The target is a Surface-adhesin protein E-like domain-containing protein from a Nitrospirota bacterium: MTRLFLMVLLLLSSGPAYAEWVLVDANNSGETVYVDPDTIRGKGDLVKMWALYDFKTIQAVWDTSFLSRESQREYDCREERTRRLELTYFSGNMGSGTVVYSDADEQKWESVQAGSVGDALWKVACDKK

The starting design is a 63-residue minibinder: MSKEEFVKEFEKLGDKFLKAMEKLYELILKEGLFANDNDREMFKEAESVFKNRWKKVAEELKQ

In silico complex, binder last:
């Protein structure tokens, strides 16, 4: 009774829901990539998914500095292509702080590069389809 | 040159620069010269940020 009951209690003592971000990749350059599985939306061979890119060091694009970015990408599971639909830069880590840049300009389709982070993300999006 | 003509040339120059960035991206990618995947994605993001900021300046010049 005592030991089994304690193990069951430990298994039931989960805290409040945490962020939806699930780790996909971490590299030696200080970039960590997450996906939100709850954002995966499929329609035929096309899948949309949100990803978060988090950095140990400040990143800069032109005059804009950030510690994290979120993007929604569309994945073509048949043709192995991807395109970005939305981009947001955050001043803080893990989507915290302020929005310092955003756009919803859809990019052109491009092929998924084998062995890349984009390949890992494509597999997540298309294996869940 | 009129203000309208200047704005048209300004927009044209931005488009040429963006196209040059796109060509450079394709060349670097083809030759396998991106050091890592983050550098590749940041290059694509720089194209988007440039396009939107150039467009914003062009719109302000029209006022």
């Amino acid at each position: 009774m005592t030991r089994l009951f304690l193990m069951v209690l430990l298994l039931l003592s989960s805290g409040p829901a945490y962020a939806e971000w699930v780790l996909v990749d971490a590299n030696n350059s200080g970039e960590t990539v997450y996906v939100d599985p709850d954002t995966i939306r499929g329609k035929g061979d096309l899948v949309k998914m949100w990803a978060l890119y988090d950095f140990k060091t400040i990143q800069a694009v032109w005059d804009t500095s950030f510690l994290s970015r979120e993007s929604q990408r569309e994945y073509d599971c048949r043709e192995e292509r991807t395109r970005r639909l939305e981009l947001t830069y955050f001043s803080g880590n893990m989507g915290s702080g302020t929005v310092v840049y955003s756009d919803a300009d859809e990019q052109k389709w491009e092929s998924v590069q084998a062995g890349s982070v984009g390949d890992a993300l494509w597999k997540v999006a298309c294996d869940k389809k | 040159m009129s203000k309208e003509e200047f704005v048209k040339e300004f927009e044209k120059l931005g488009d040429k620069f963006l196209k040059a960035m796109e060509k450079l991206y394709e060349l670097i990618l083809k030759e396998g010269l991106f050091a890592n995947d983050n550098d590749r994605e940041m290059f694509k993001e720089a194209e988007s940020v440039f396009k939107n900021r150039w467009k914003k300046v062009a719109e302000e010049l029209k006022q």

The site lies mostly on the target's strands, where nonpolar and aromatic side chains (F55, V61, F66, L87, Y89, Y101) sit alongside R69 and R84, with W62 on a neighbouring loop. The binder lays its second helix across this surface, while its first helix reaches target W62 and E110. Every structure and outcome here is computed rather than measured, with each effect drawn from a comparison of predicted interfaces. Substitutions are always in the binder, and each step starts from the best design so far, the current lead.

What does one extra carbon do in V49I, where the valine rests against target V61, W62 and Y101? Computed binding goes down, and the starting design stays. Isoleucine keeps those neighbours and adds target Y89, so the contacts alone do not explain the loss.

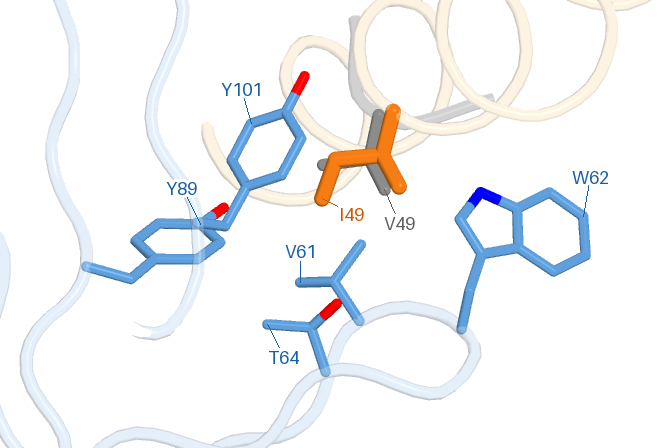
V49I, with the old side chain in gray, the new one in orange, and target V61, W62, Y89 and Y101 in blue. In every panel, a dashed line is a polar contact in that particular model; the text counts only contacts that most of the models share.

How does N52H fare, given that the asparagine hydrogen-bonds to target Y101 and D105? Predicted affinity is higher, and this becomes the current lead. Histidine keeps the bond to D105 and lies against target Y101, D103 and D105. Its flat ring probably covers this patch better, although contacts also shift elsewhere along the helix.

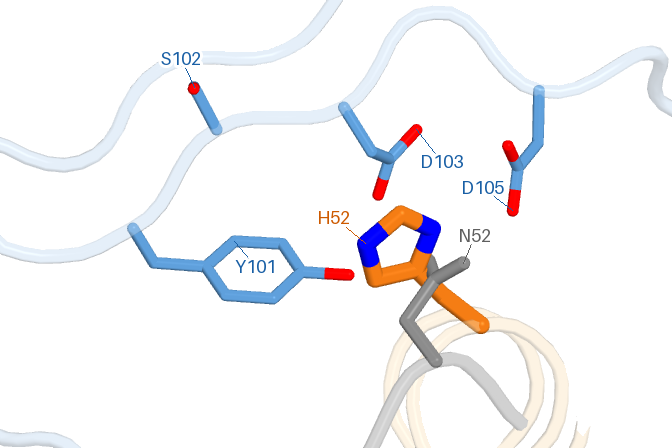
N52H beside target Y101, D103 and D105.

Is there room for A46I+V49F+R53Y? Binder A46 touches target W62 and bonds to it through the backbone, V49 sits among target V61, W62, Y89 and Y101, and R53 pairs with target D63 and bonds to T64. The modelled interaction gets far weaker, and the binder can no longer be placed reliably. Crowding around W62 and loss of the salt bridge are plausible causes, but no single substitution can be blamed.

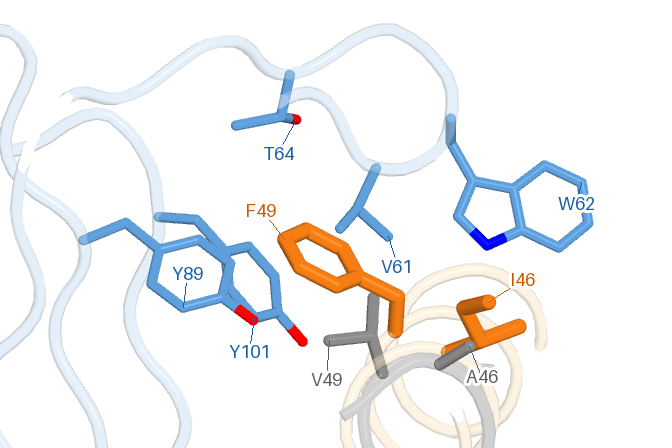
V49F and A46I near target V61, W62, Y89 and Y101.

What about V49I now that H52 is present, with the valine touching target V61, W62, Y89 and Y101? Predicted binding is sharply reduced, and the valine stays. No trustworthy binding arrangement emerges, so there are no contacts to explain why so small a change costs so much.

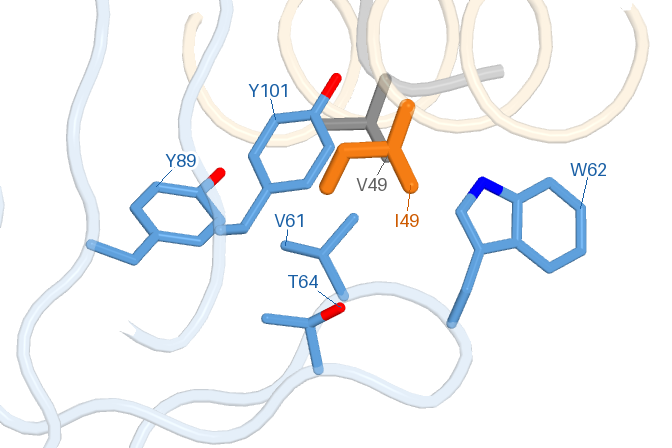
V49I among target V61, W62, T64, Y89 and Y101.

And if it comes in company, as N38Q+E45D+V49I? Binder N38 touches target S29 and bonds to Q59; E45 forms salt bridges with target R69 and R84, touches V61 and bonds to Y89; V49 sits as before. The combination is predicted to boost binding, and all three are carried forward.

Q38 keeps the Q59 bond and reaches target E31 and F55. D45 retains its salt bridges and hydrogen bond while settling against target L87 and Y89, and I49 keeps the valine's neighbours. Perhaps the shorter acid makes room for isoleucine a helical turn away, though the shares cannot be separated. A substitution that loses alone can still belong to a better design.

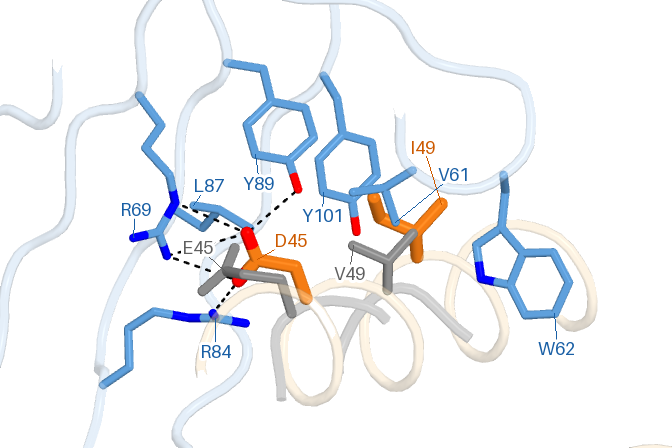
E45D and V49I with target W62, R69, R84, L87 and Y89.

What happens when E41M removes a glutamate that forms salt bridges with target R69 and R73? Computed binding goes up, and M41 joins the current lead. Methionine nestles against target Y53 and R69, while binder L29 gains contact with target Q113 and binder S48 bonds to target Q107. Exposed salt bridges compete with water, so packing against a ring and an arginine's long stem may be worth more here.

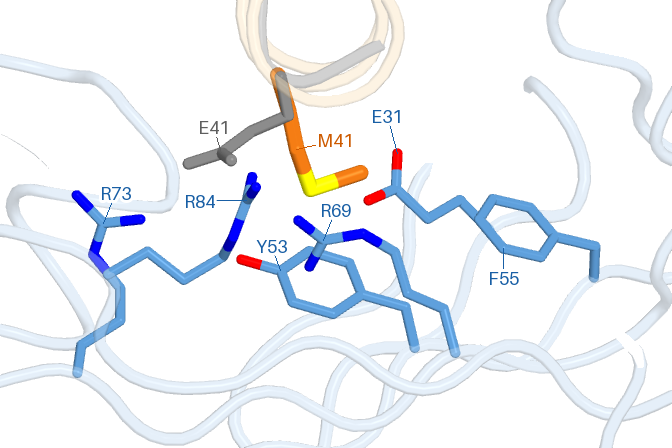
E41M near target Y53, R69 and R73.

Does charge matter in Q38E, where the glutamine touches target E31 and hydrogen-bonds to Q59? Predicted binding is essentially unchanged, so Q38 stays. The glutamate loses that bond and sits near the like charge of E31, which suggests that this position is forgiving.

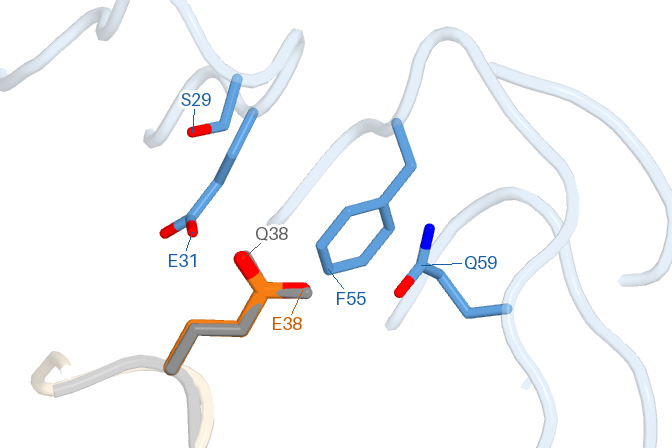
Q38E beside target E31, F55 and Q59.

What follows from Q38L+D45E+A46G? Binder Q38 meets target E31 and Q59, D45 engages target R69, R84, L87 and Y89, and A46 rests on target W62. Predicted affinity is much lower. L38 touches target S29, E31 and F55, E45 lacks the bridge to R84, and G46 keeps the backbone bond to W62 but loses the packing. Glycine also tends to loosen helices, and glutamate restores the E45 and I49 pairing that fared poorly earlier. Any of these could contribute.

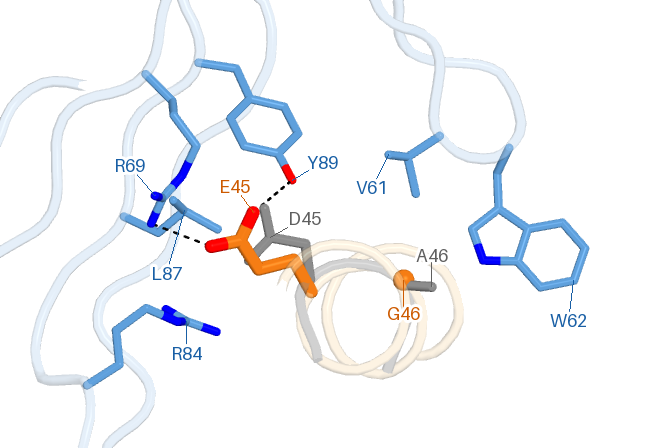
D45E and A46G with target W62, R69, R84 and Y89.

What does K44Q do to a position that only grazes target R84 and Q107? Computed binding holds about level, and the lysine is kept. Glutamine gains a hydrogen bond to target E110 while binder K51 loses its salt bridge to target D105, possibly an even trade.

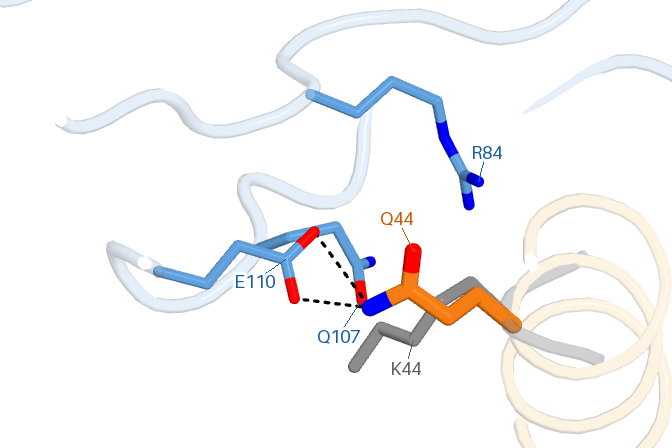
K44Q near target R84, Q107 and E110.

How about F17M+L29V+Q38R, spread over both helices? Binder F17 brushes target W62, L29 leans on target Q113, and Q38 contacts target E31 and Q59. The modelled interaction is about as strong as before, and the current lead stands. M17 has no lasting contact, V29 hardly reaches Q113, and R38 preserves the Q59 bond. These positions seem to bear little load, unless their effects cancel.

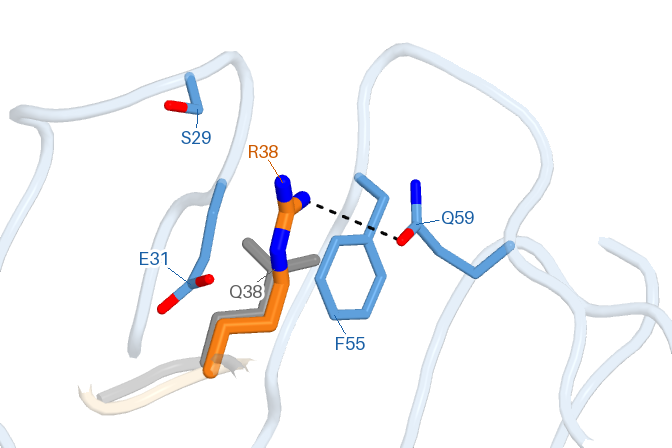
Q38R with target S29, E31, F55 and Q59.

What does A46P bring, where alanine meets target W62 with both its methyl group and a backbone hydrogen bond? Computed binding goes down steeply, leaving no dependable placement of the binder. Proline lacks the amide hydrogen that a helix needs, so it probably distorts the very stretch that faces W62.

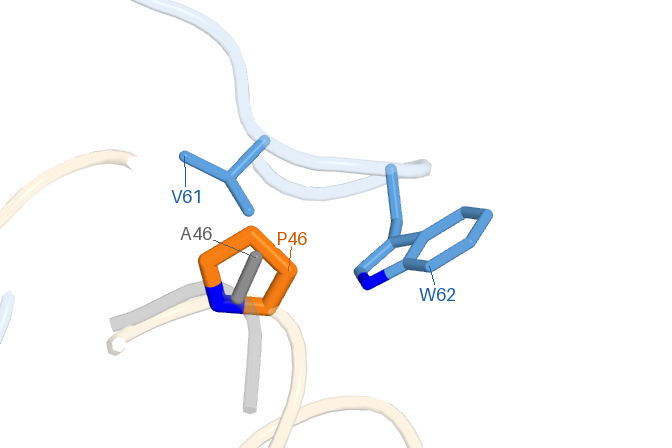
A46P beside target V61 and W62.

And proline in the first helix, with E22P replacing a glutamate that just skims target K108? Predicted affinity is about the same, and E22 remains. Proline makes no steady target contact; binder M21 slips off target W62 while K44 gains contact with target Q107. The contrast with position 46 suggests that the interface depends much less on this part of the binder.

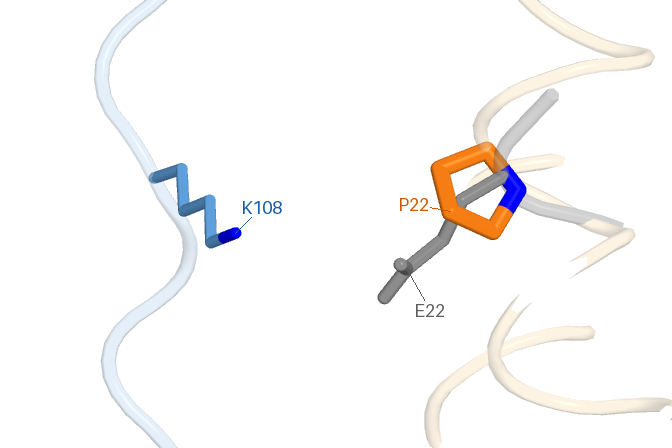
E22P near target K108.

How does the hollow formed by target V61, W62, Y89 and Y101 respond when I49F replaces its isoleucine with a ring? The substitution is predicted to diminish binding. Phenylalanine keeps those neighbours and reaches target T64, but binder M42 loses touch with target V61. The ring may be bulky enough to disturb the packing nearby.

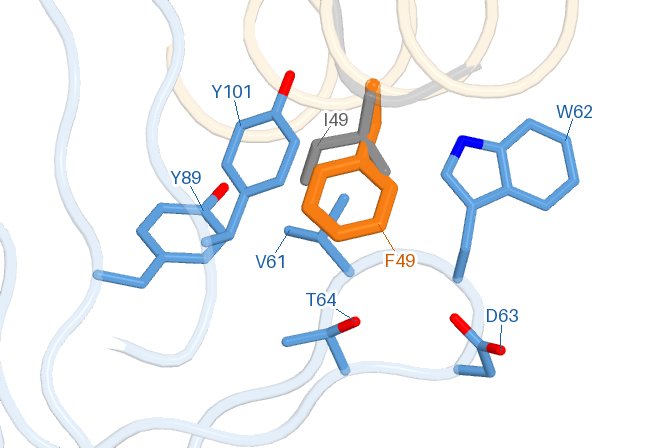
I49F among target V61, W62, T64, Y89 and Y101.

What comes of L29I+D45V+S48A? Binder L29 touches target Q113, D45 bridges to target R69 and R84, and S48 hydrogen-bonds to target R84 and Q107, with a backbone bond to Y101. Predicted binding is greatly reduced, and the binder's position becomes uncertain. Stripping polar partners from the arginines is a likely cause, though this step does not isolate any one substitution.

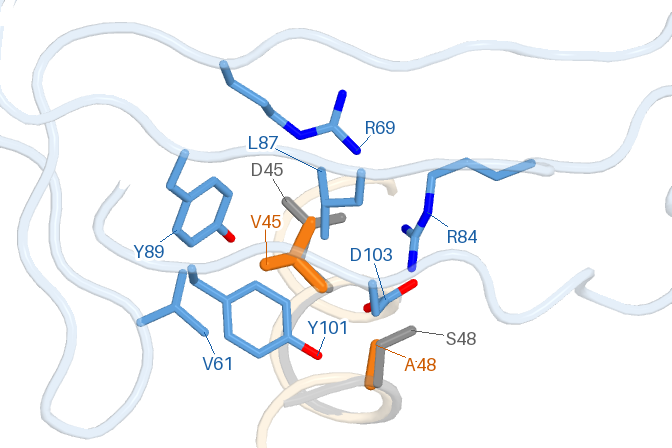
D45V and S48A, laid onto the earlier design's pose, with target R69, R84, Y89 and Y101.

Where does M42N lead, when the methionine spans target F55, Q59, V61 and F66? The modelled interaction gets weaker. Asparagine bonds to Q59 and still touches V61, but leaves the phenylalanines, and binder R40 loses its bridge to target E110. A short amide apparently cannot replace a long nonpolar chain on this patch.

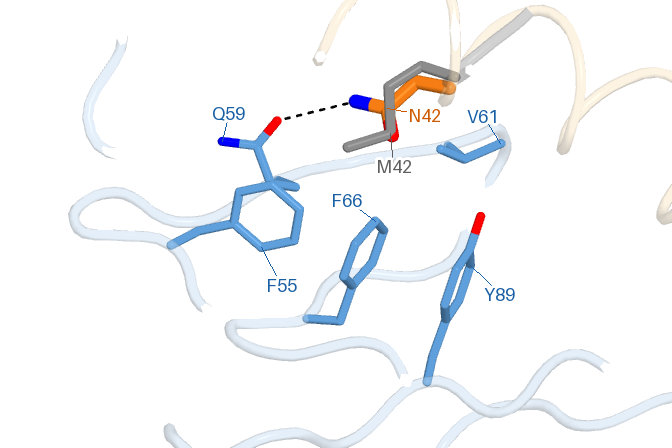
M42N with target F55, Q59, V61 and F66.

Does the kind of ring matter in H52F, where histidine now lies against target Y101 and D103? Predicted binding is practically unchanged, and histidine is retained. Phenylalanine keeps only the Y101 contact, consistent with a ring against that tyrosine being the useful feature.

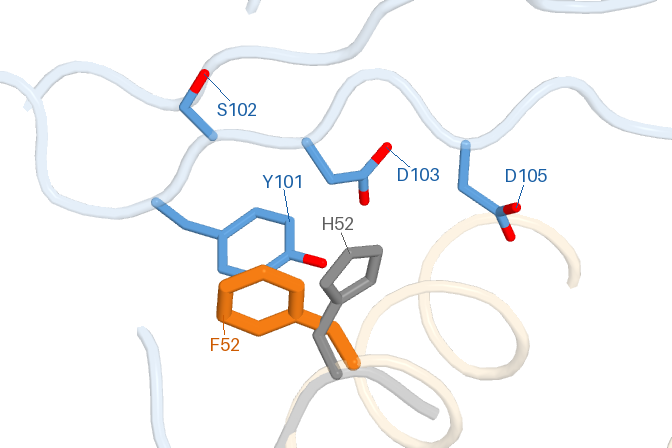
H52F beside target Y101, D103 and D105.

What is the effect of D45W, given the aspartate's salt bridges to target R69 and R84 and its bond to Y89? Predicted affinity is far lower, with no convincing model of the complex. Tryptophan has no negative charge to offer the arginines and is probably too large for the space.

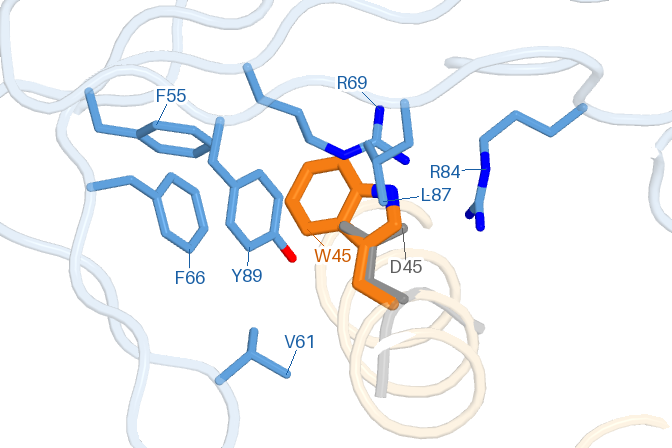
D45W, laid onto the earlier design's pose, with target R69, R84, L87 and Y89.

What does L29V do alone, shortening the leucine that rests on target Q113? Computed binding scarcely moves, and the current lead is kept. Valine has no persistent contact with the target, so the touch on Q113 appears dispensable.

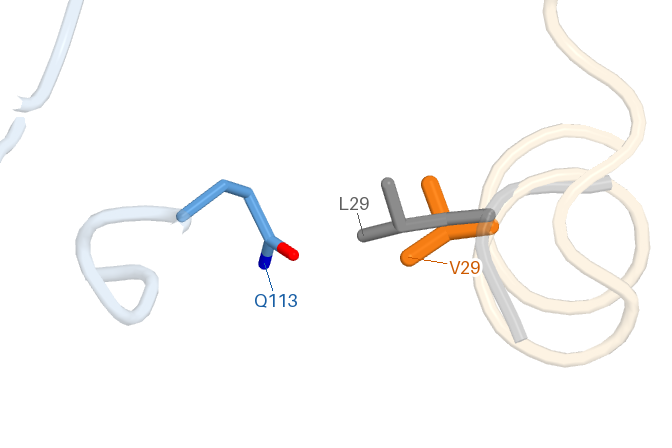
L29V near target Q113.

Can packing stand in for hydrogen bonds in S48M, where serine bonds to target R84, Q107 and, through the backbone, Y101? Computed binding goes down, so serine stays. Methionine lies against target D105 and Q107 without those bonds, and binder K51 loses its bridge to D105. A small hydroxyl seems better suited to this polar spot.

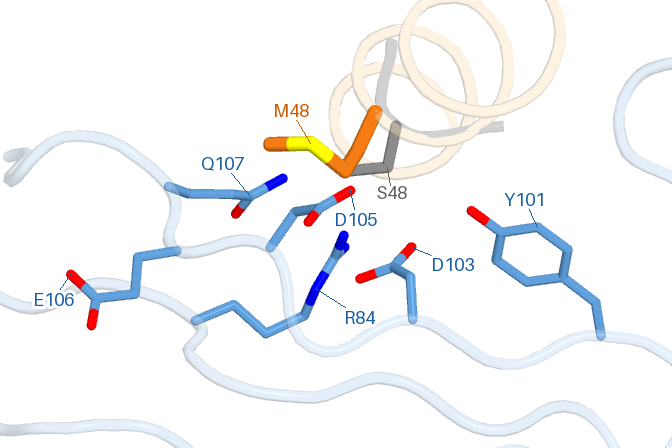
S48M with target R84, Y101, D105 and Q107.

The best design overall carries N38Q+E41M+E45D+V49I+N52H, with a confidently modelled interface and far higher predicted affinity than the start: MSKEEFVKEFEKLGDKFLKAMEKLYELILKEGLFANDQDRMMFKDAESIFKHRWKKVAEELKQ

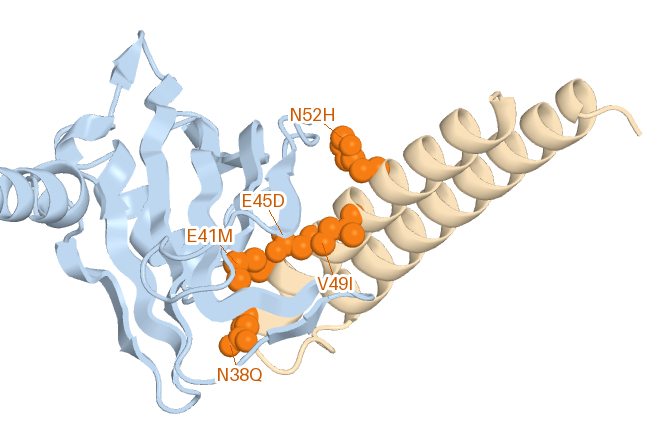
The final complex, with the target in pale blue, the binder in pale orange and the side chains that differ from the start as orange spheres.

So what does this target want from a binder? The predictions favor an unbroken second helix that matches a mixed nonpolar and charged surface. For packing, they favor methionine at 41 against target Y53 and R69, methionine at 42 over target F55, V61 and F66, alanine at 46 against target W62, and a ring at 52 beside target Y101. For polar contacts, they favor aspartate at 45 facing target R69 and R84, and serine at 48 bonding to target R84 and Q107. Position 49 suits a branched aliphatic residue, with isoleucine favored only in the company of Q38 and D45. Binder R40 and R53 form salt bridges with target E110 and D63, though neither is tested alone.

Binder positions 17, 22, 29, 38 and 44 appear tolerant. What the predictions discourage is proline at 46, a bulky ring at 45 or 49, a short polar residue at 42, and a long nonpolar one at 48.